# Side-chain substitutions in a minibinder against ArsR

The surface we are looking at belongs to the regulatory protein ArsR from Acidithiobacillaceae. It is mostly helical, with hydrophobic side chains from both ends of the chain set among charged ones, and a 92-residue minibinder was modelled across it.

Target sequence: MQNPIIPEREIQRLSEVIKAMSHPLRYKIICLLGRGEMSMQNLVKAINTSHSNASQHLALLQDSGLVLVRRVASRVYFRIRDQRTLRLLAMSHHVFA

Starting binder: MIEEILKKLKPGTAEYMLAVLQLASENPDKAVEAFKKSLPDDGDDDEFIKMSLFAAQVAFGIIQSKEYEELPEEKRKAIEEAAEALKDFLAQ

Predicted complex (target, then binder):
């Protein structure tokens, strides 16, 4: 089996990307946020899960650095940190569509 | 044997991930199981992981499995398109 030279940084980043997106609800959240910032209430509604479950997945996405939180008064909003993540949504969207 | 090499590597390292990609050429399901040892929680989607490993193999020019070659053409085409985007993203 041929083993091409692949930069360690790219392999490590690959692992982190797959890990962050490997759960179907986290993939859905990333796809939705690719369209723009969303409130917690709208995210929960869009992915049709409990508020508690959505909060857990969003916390994992925040810890990975893929999603940022913004608080305005009593409202909480989420967005993708880096739009380059959206280039990967086409890959996952096609595989799961 | 790649499975023996994996037993000696720490999950989550770059070396482990490369070994997972190489294992996926021979046995995609075992590669998915090995990758999941790096994951922090339950409920991950095995099919999503397997498709992602296929796309990574295409992106890095790693030999594809028979299972990949037997996928419907529409799925292989989607994976090839995703692999191009993935390579660009990872190189930045």
């Amino acid at each position: 089996m041929q083993n091409p030279i692949i930069p360690e940084r790219e392999i490590q980043r690959l692992s982190e990307v797959i890990k962050a997106m490997s759960h179907p609800l986290r993939y859905k959240i990333i796809c939705l946020l690719g369209r723009g910032e969303m409130s917690m209430q709208n995210l929960v509604k869009a992915i049709n899960t409990s508020h508690s479950n959505a909060s857990q997945h969003l916390a994992l996405l925040q810890d990975s650095g893929l999603v940022l939180v913004r608080r305005v008064a009593s409202r909480v909003y989420f967005r993708i940190r880096d739009q380059r993540t959206l280039r990967l949504l086409a890959m996952s969207h096609h595989v799961f569509a | 044997m790649i499975e023996e090499i994996l037993k000696k590597l720490k999950p989550g390292t770059a070396e482990y991930m490369l070994a997972v990609l190489q294992l996926a050429s021979e046995n995609p399901d075992k590669a998915v199981e090995a990758f999941k040892k790096s994951l922090p929680d339950d409920g991950d989607d095995d099919e999503f992981i397997k498709m992602s490993l296929f796309a990574a193999q295409v992106a890095f020019g790693i030999i594809q499995s028979k299972e990949y070659e037997e996928l419907p053409e529409e799925k292989r085409k989607a994976i090839e398109e995703a692999a191009e985007a993935l390579k660009d993203f990872l190189a930045q």

Every structure and binding effect here was predicted by computation, and none was measured. Each design was compared with the parent sequence, meaning the best binder up to that point. Substitutions are always in the binder, and the residues they touch are the target's.

Design 1. A change was made to the binder: p.Phe48Lys/p.Ala82Leu. Phe48 had rested against target Met21, Ser22, Tyr27, Ser92 and Phe96, and Ala82 against Met91. The predicted outcome for binding was a steep decline. No reliable bound arrangement emerged. Putting a charge into a largely nonpolar patch was the likely problem, although the leucine was never tested separately.

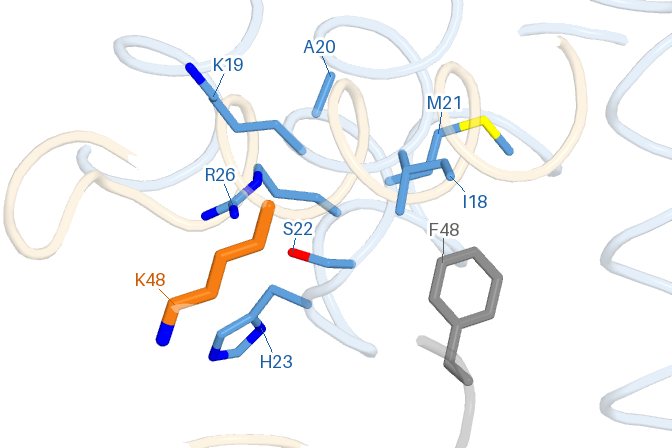
Here p.Phe48Lys is overlaid on the earlier pose near target Ile18, Met21 and Ser22, with the old side chain gray, the new one orange and target residues blue. The close-ups each come from a single predicted structure, whose polar contacts are dashed; the text counts only contacts that most of the models share.

Design 2. Here p.Leu39Gly/p.Phe48Glu was examined. Loop residue Leu39 had touched target Lys19, while Phe48, in helix 4, lay beside Met21 and Tyr27. Predicted binding was greatly diminished, and the binder could not be placed with confidence. A negative charge at position 48 seemed no more welcome than a positive one, and glycine may also have loosened the loop.

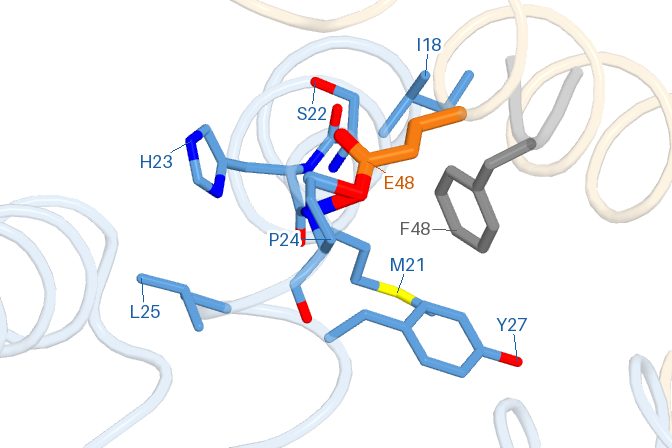
The substitution p.Phe48Glu is shown with target Met21, Ser22 and Tyr27.

Design 3. Next came p.Gln22Tyr/p.Ile63Val. Both original residues had touched target Met1, and Gln22 also hydrogen-bonded to Asn3. The prediction flagged a possible large loss of affinity. There was no trustworthy complex to inspect, so contacts could not explain it.

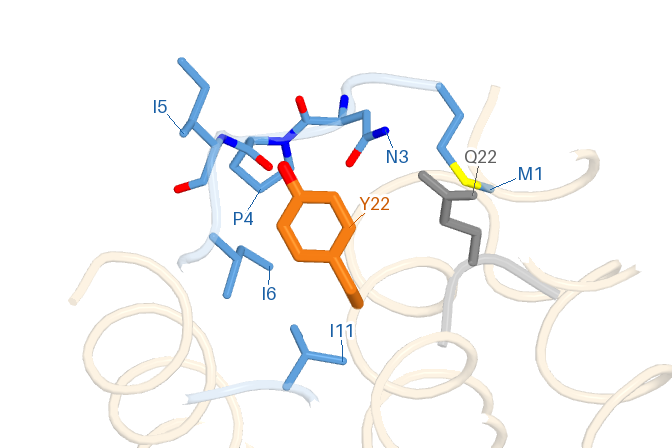
An overlay on the earlier pose places p.Gln22Tyr near target Met1, Asn3 and Pro4.

Design 4. The pair p.Gly43Ala/p.Asp44Tyr altered a loop. Gly43 had grazed target His23 and Pro24, while Asp44 hydrogen-bonded to Ser22 and formed a salt bridge with Arg26. The predicted effect was that binding got stronger, and this became the parent sequence. Ala43 remained peripheral, while Tyr44 lay against target Ser22 and His23. Elsewhere, binder Asp41 lost its salt bridge to Arg26, and binder Lys87 gained one to Glu10. Aromatic packing may have outweighed the lost polar contacts, or alanine may have steadied the loop.

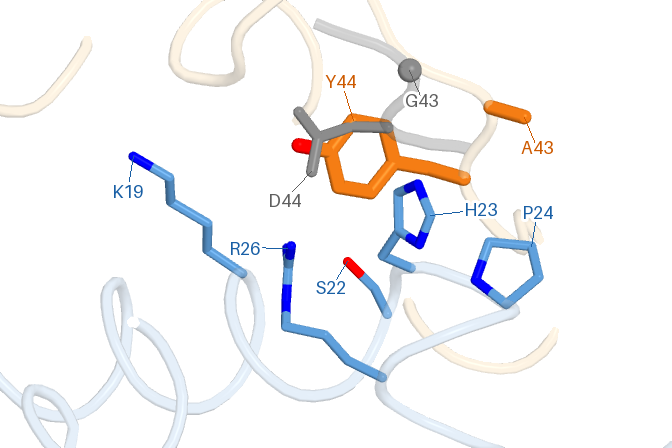
Both p.Asp44Tyr and p.Gly43Ala appear beside target Ser22, His23, Pro24 and Arg26.

Design 5. Helix 4 was changed by p.Ser52Trp/p.Phe60Met. Ser52 had touched target Ile18, and Phe60 covered Ile6, Glu10 and Ile11. The computed outcome was a sharp decline in binding. Trp52 reached as far as target Leu88 and Phe96, but Met60 lost Glu10, and binder Asp45 lost its backbone hydrogen bond to Ser22. The bulky indole may have wedged the surfaces apart.

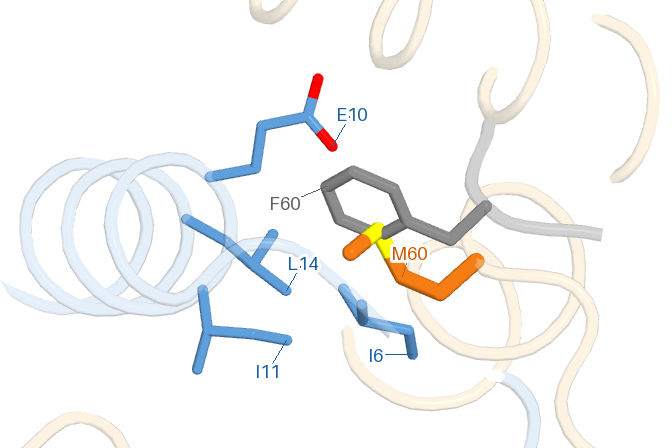
The substitution p.Phe60Met is drawn with target Ile6, Glu10, Ile11 and Leu14.

Design 6. Here p.Ile79Trp/p.Glu81Asp was examined, in helix 6. Ile79 had leaned on target Met91, and Glu81 only brushed Arg87. Modelled binding was severely diminished. Trp79 met target Val95 instead, Asp81 made no lasting contact, and binder Phe89 lost its backbone hydrogen bond to Arg13. Perhaps the large ring disturbed how the helix sat.

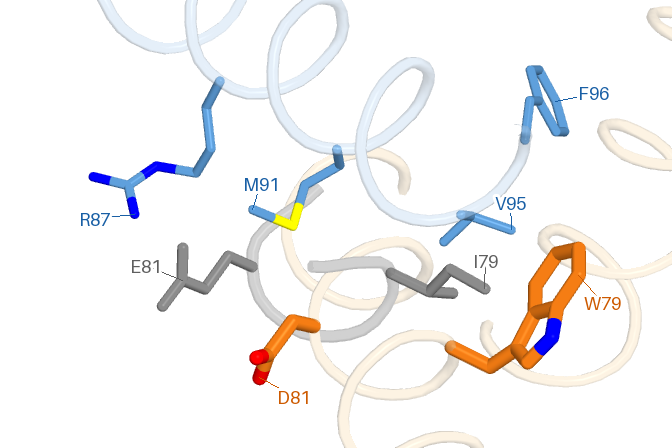
The pair p.Ile79Trp/p.Glu81Asp appears with target Arg87, Met91, Val95 and Phe96.

Design 7. With p.Phe48Asn/p.Ala56Tyr, we return to helix 4. Phe48 had contacted target Met21, Ser22, Tyr27 and Leu88, and Ala56 sat against Leu14. The computation flagged a possible major affinity loss. Asn48 kept only Ser22 and Tyr27, while Tyr56 spread over Leu14, Val17 and Ile18. Lost hydrophobic cover at 48, crowding at 56, or both could have been responsible.

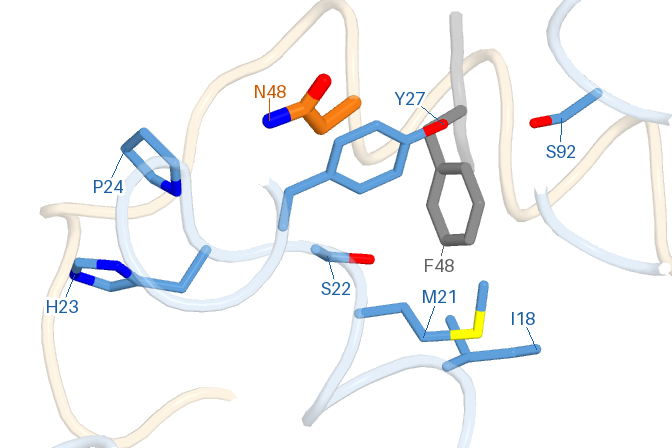
Target Met21, Ser22, Tyr27 and Ser92 are shown around p.Phe48Asn.

Design 8. Then came p.Met51Tyr/p.Gln92Asp. Met51 had touched target Met91, and the terminal Gln92 made backbone hydrogen bonds to Arg9 and Arg13. The expected effect was that binding got neither stronger nor weaker, so the parent sequence stayed. Tyr51 kept Met91. Asp92 formed a salt bridge with target Arg84 but also approached Asp82, so attraction and repulsion may have cancelled.

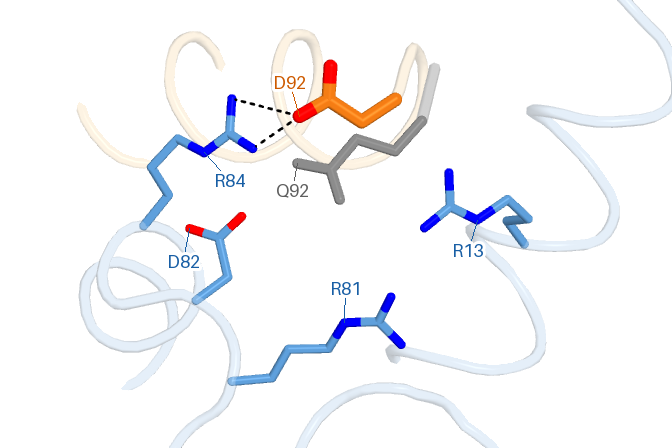
The substitution p.Gln92Asp is shown near target Arg13, Asp82 and Arg84.

Design 9. The binder received p.Met17Arg/p.Ala43Pro. Met17, in helix 2, had nestled against target Ile11, Leu14 and Ser15, while Ala43 skimmed His23 and Pro24. The predicted outcome for binding was a large decline, with no dependable placement of the binder. Arginine probably suited that nonpolar spot poorly, and proline may have strained the loop.

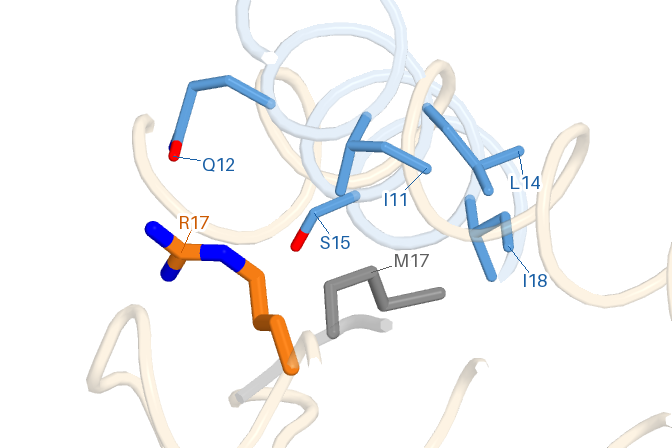
Laid onto the earlier pose, p.Met17Arg appears beside target Ile11, Leu14 and Ser15.

Design 10. Here two loop substitutions, p.Gly12Leu/p.Pro40Trp, were examined. The backbone of Gly12 had hydrogen-bonded to target Gln12, and Pro40 just reached Lys19. Predicted binding was diminished. Leu12 kept the hydrogen bond, and Trp40 merely grazed target Gln56. The contacts offered no clear explanation, though glycine and proline often set a loop's shape.

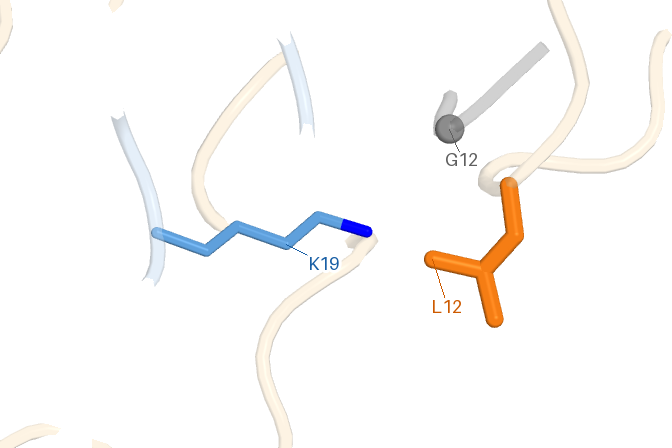
The substitution p.Gly12Leu is drawn with target Lys19.

Design 11. Next was p.Phe60Leu/p.Leu86Trp. Phe60 had covered target Ile6, Glu10 and Ile11, and Leu86, in helix 6, met Leu14. The prediction flagged a possible steep drop in affinity. Leu60 touched Ile6 and Leu14, while Trp86 spanned Leu14, Val17, Ile18 and Leu88. Binder Met17 and Leu21 both lost target Leu14, suggesting that the new packing came at the expense of the old.

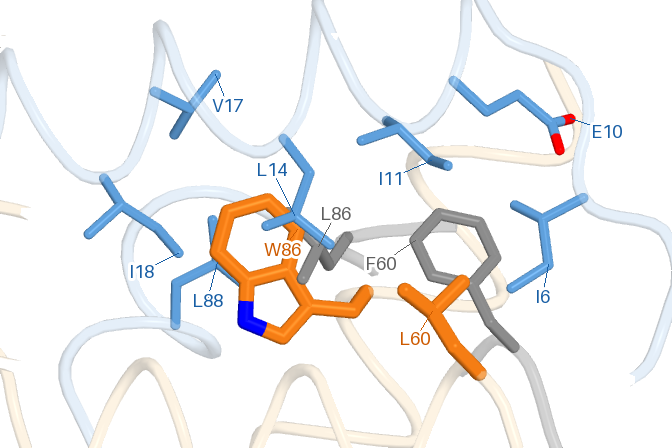
The pair p.Phe60Leu/p.Leu86Trp is shown with target Ile6, Leu14, Val17, Ile18 and Leu88.

Design 12. The substitutions p.Ala82Asp/p.Leu90Val both fell in helix 6. Ala82 had faced target Arg87, Leu88 and Met91. Leu90 had lain against Glu10, Arg13 and Leu14, with a backbone hydrogen bond to Arg13. The modelled effect was that binding got weaker. Asp82 retained only Met91, and Val90 kept its neighbours but lost the hydrogen bond. A carboxylate beside nonpolar residues was plausibly costly, and valine is also a poorer helix former than leucine.

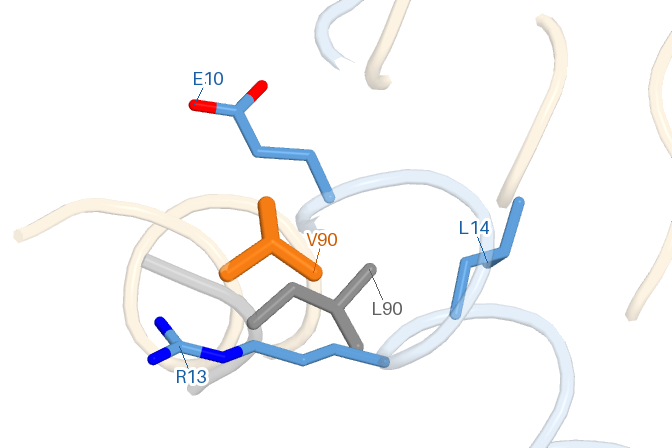
With the old binder laid onto the new pose, p.Leu90Val appears beside target Glu10, Arg13 and Leu14.

Design 13. Another change was made: p.Ala55Tyr/p.Leu86Tyr. Ala55 had touched target Met91, and Leu86 had touched Leu14. The computed outcome for binding was a severe decline. Tyr55 added Val95, and Tyr86 added Leu88 and Met91, but binder Met51 and Ile79 lost their hold on Met91. The rings may have displaced neighbours that already fitted well.

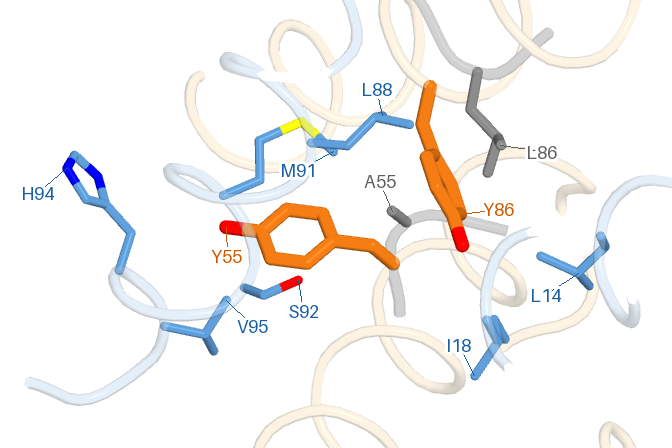
Both p.Leu86Tyr and p.Ala55Tyr are drawn with target Leu14, Leu88, Met91 and Val95.

Design 14. Here p.Leu39Trp/p.Ser52Tyr was examined. Leu39 had rested on target Lys19, and Ser52 on Ile18. Binding was predicted to be diminished. Yet Trp39 hydrogen-bonded to target Ser15, and Tyr52 to Ser92 and the Leu88 backbone. Meanwhile, binder Ala55 lost Met91 and binder Ala82 lost Leu88. As with tryptophan, a ring at 52 may have cost more in fit than its contacts repaid.

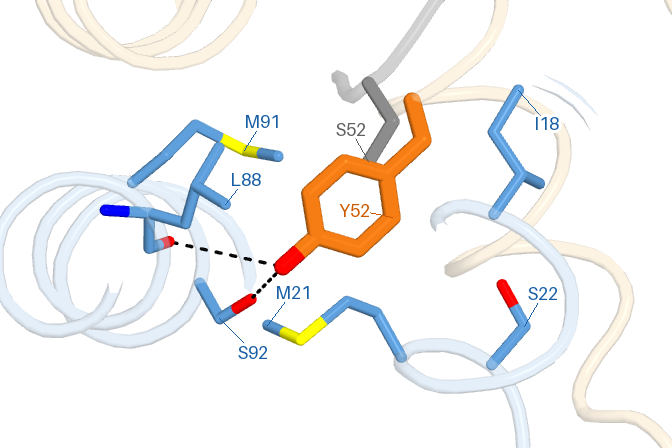
Target Ile18, Met21, Leu88, Met91 and Ser92 are shown around p.Ser52Tyr.

Design 15. Then came p.Glu84Tyr/p.Ala85Val. Glu84 had formed a salt bridge with target Arg87, and Ala85 touched Arg84. The prediction flagged little or no change in affinity, and neither substitution was kept. Tyr84 had no consistent partner, whereas Val85 reached target Arg84, Arg87 and Leu88. The extra packing may have offset the lost salt bridge.

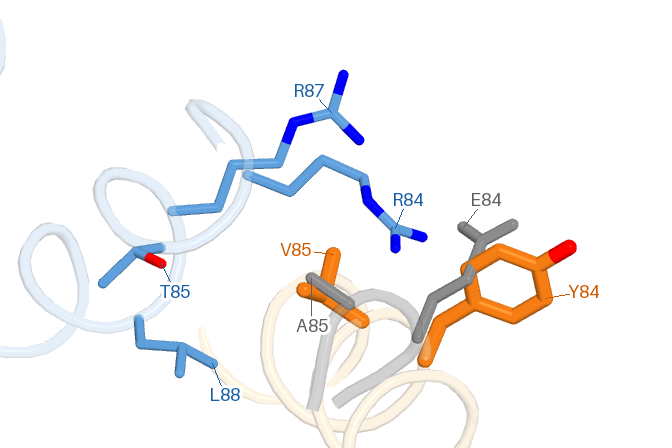
Both p.Ala85Val and p.Glu84Tyr appear near target Arg84, Arg87 and Leu88.

Design 16. The next pair was p.Pro40Asp/p.Met51Trp. Pro40 had brushed target Lys19, and Met51 lay on Met91. The expected effect was that binding got much weaker. Asp40 made no stable contact, and Trp51 exchanged Met91 for Val95 and Phe96. Since tyrosine had seemed tolerable at 51, the larger indole or the loss of the loop proline may have been responsible.

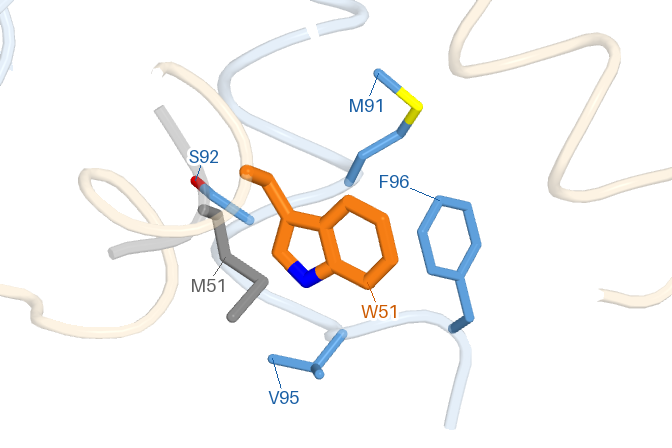
The substitution p.Met51Trp is shown with target Met91, Val95 and Phe96.

Design 17. The binder was changed by p.Phe48Met/p.Ala82Phe. Phe48 had contacted target Met21, Ser22, Tyr27 and Leu88, and Ala82 faced Arg87, Leu88 and Met91. The predicted outcome for binding was an improvement, and this became the parent sequence. Met48 settled against target Ser22, Tyr27 and Phe96, while Phe82 covered Leu88, Met91, Ser92, Val95 and Phe96. A flexible, nonpolar methionine may have left room for the new ring, though neither substitution could be credited alone.

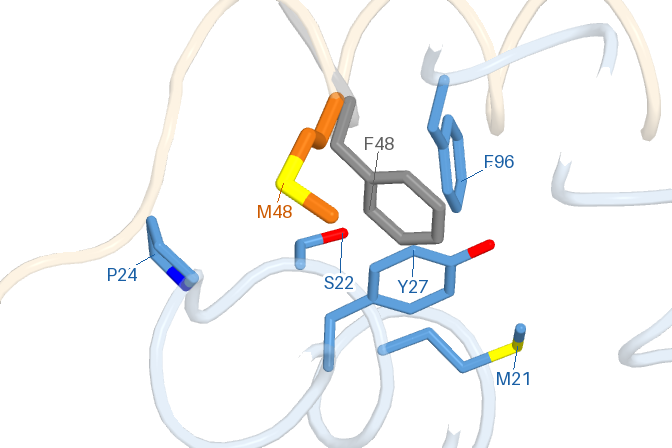
The old binder is laid onto the new pose to show p.Phe48Met with target Ser22, Tyr27 and Phe96.

Design 18. Here p.Ala85Phe/p.Phe89Gln was examined. Ala85 had touched target Arg87, Leu88 and Met91. Phe89 had sat among Val17, Leu66, Thr85 and Leu88, its backbone bonded to Arg13. Computed binding was diminished. The binder shifted, with Phe85 meeting target Leu66, Arg81, Asp82 and Arg84, and Gln89 hydrogen-bonding to the Ser64 backbone. A ring at 85 apparently did not replace the one removed at 89.

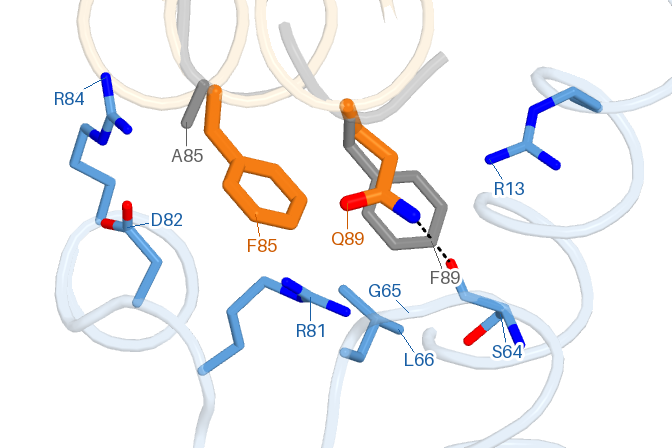
With the old binder overlaid on the new pose, p.Phe89Gln and p.Ala85Phe appear near target Ser64, Leu66, Asp82 and Arg84.

The best overall was design 17, which carried p.Gly43Ala/p.Asp44Tyr/p.Phe48Met/p.Ala82Phe. It was predicted to bind far better than the starting binder, with a confidently modelled interface.

Final binder: MIEEILKKLKPGTAEYMLAVLQLASENPDKAVEAFKKSLPDDAYDDEMIKMSLFAAQVAFGIIQSKEYEELPEEKRKAIEEFAEALKDFLAQ

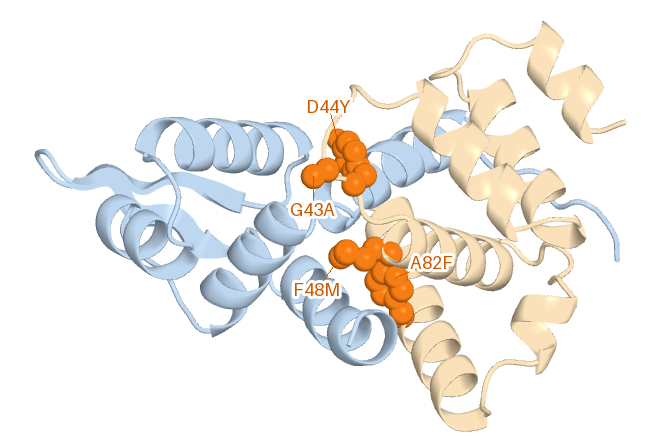
The whole final complex has the target in pale blue, the binder in pale orange and side chains that differ from the start as orange spheres.

So what did this target want? The predictions favored closely fitted nonpolar side chains on two patches. Binder Met17, Leu21, Phe60, Leu86 and Leu90 gathered around target Leu14, with binder Phe89 nearby on Val17. Binder Met48, Met51 and Phe82 covered the region around target Phe96, where a flexible hydrophobe at 48 paired best with an aromatic ring at 82. At the rim, the favored loop carried Ala43 and Tyr44, the tyrosine finally hydrogen-bonding to target Arg26, and backbone hydrogen bonds reached target Ser22 and Arg13.

The predictions also favored keeping binder positions 52, 55 and 56 small, and retaining Pro40. They argued against charge at 17, 48 or 82, polar amides at 48 or 89, and large rings at 79 or 86. Because substitutions came in pairs, each of these preferences remains an inference. Across the series, a side chain that touched more of the target often did so while its neighbours lost contacts, so it is the fit of the whole interface that needs watching.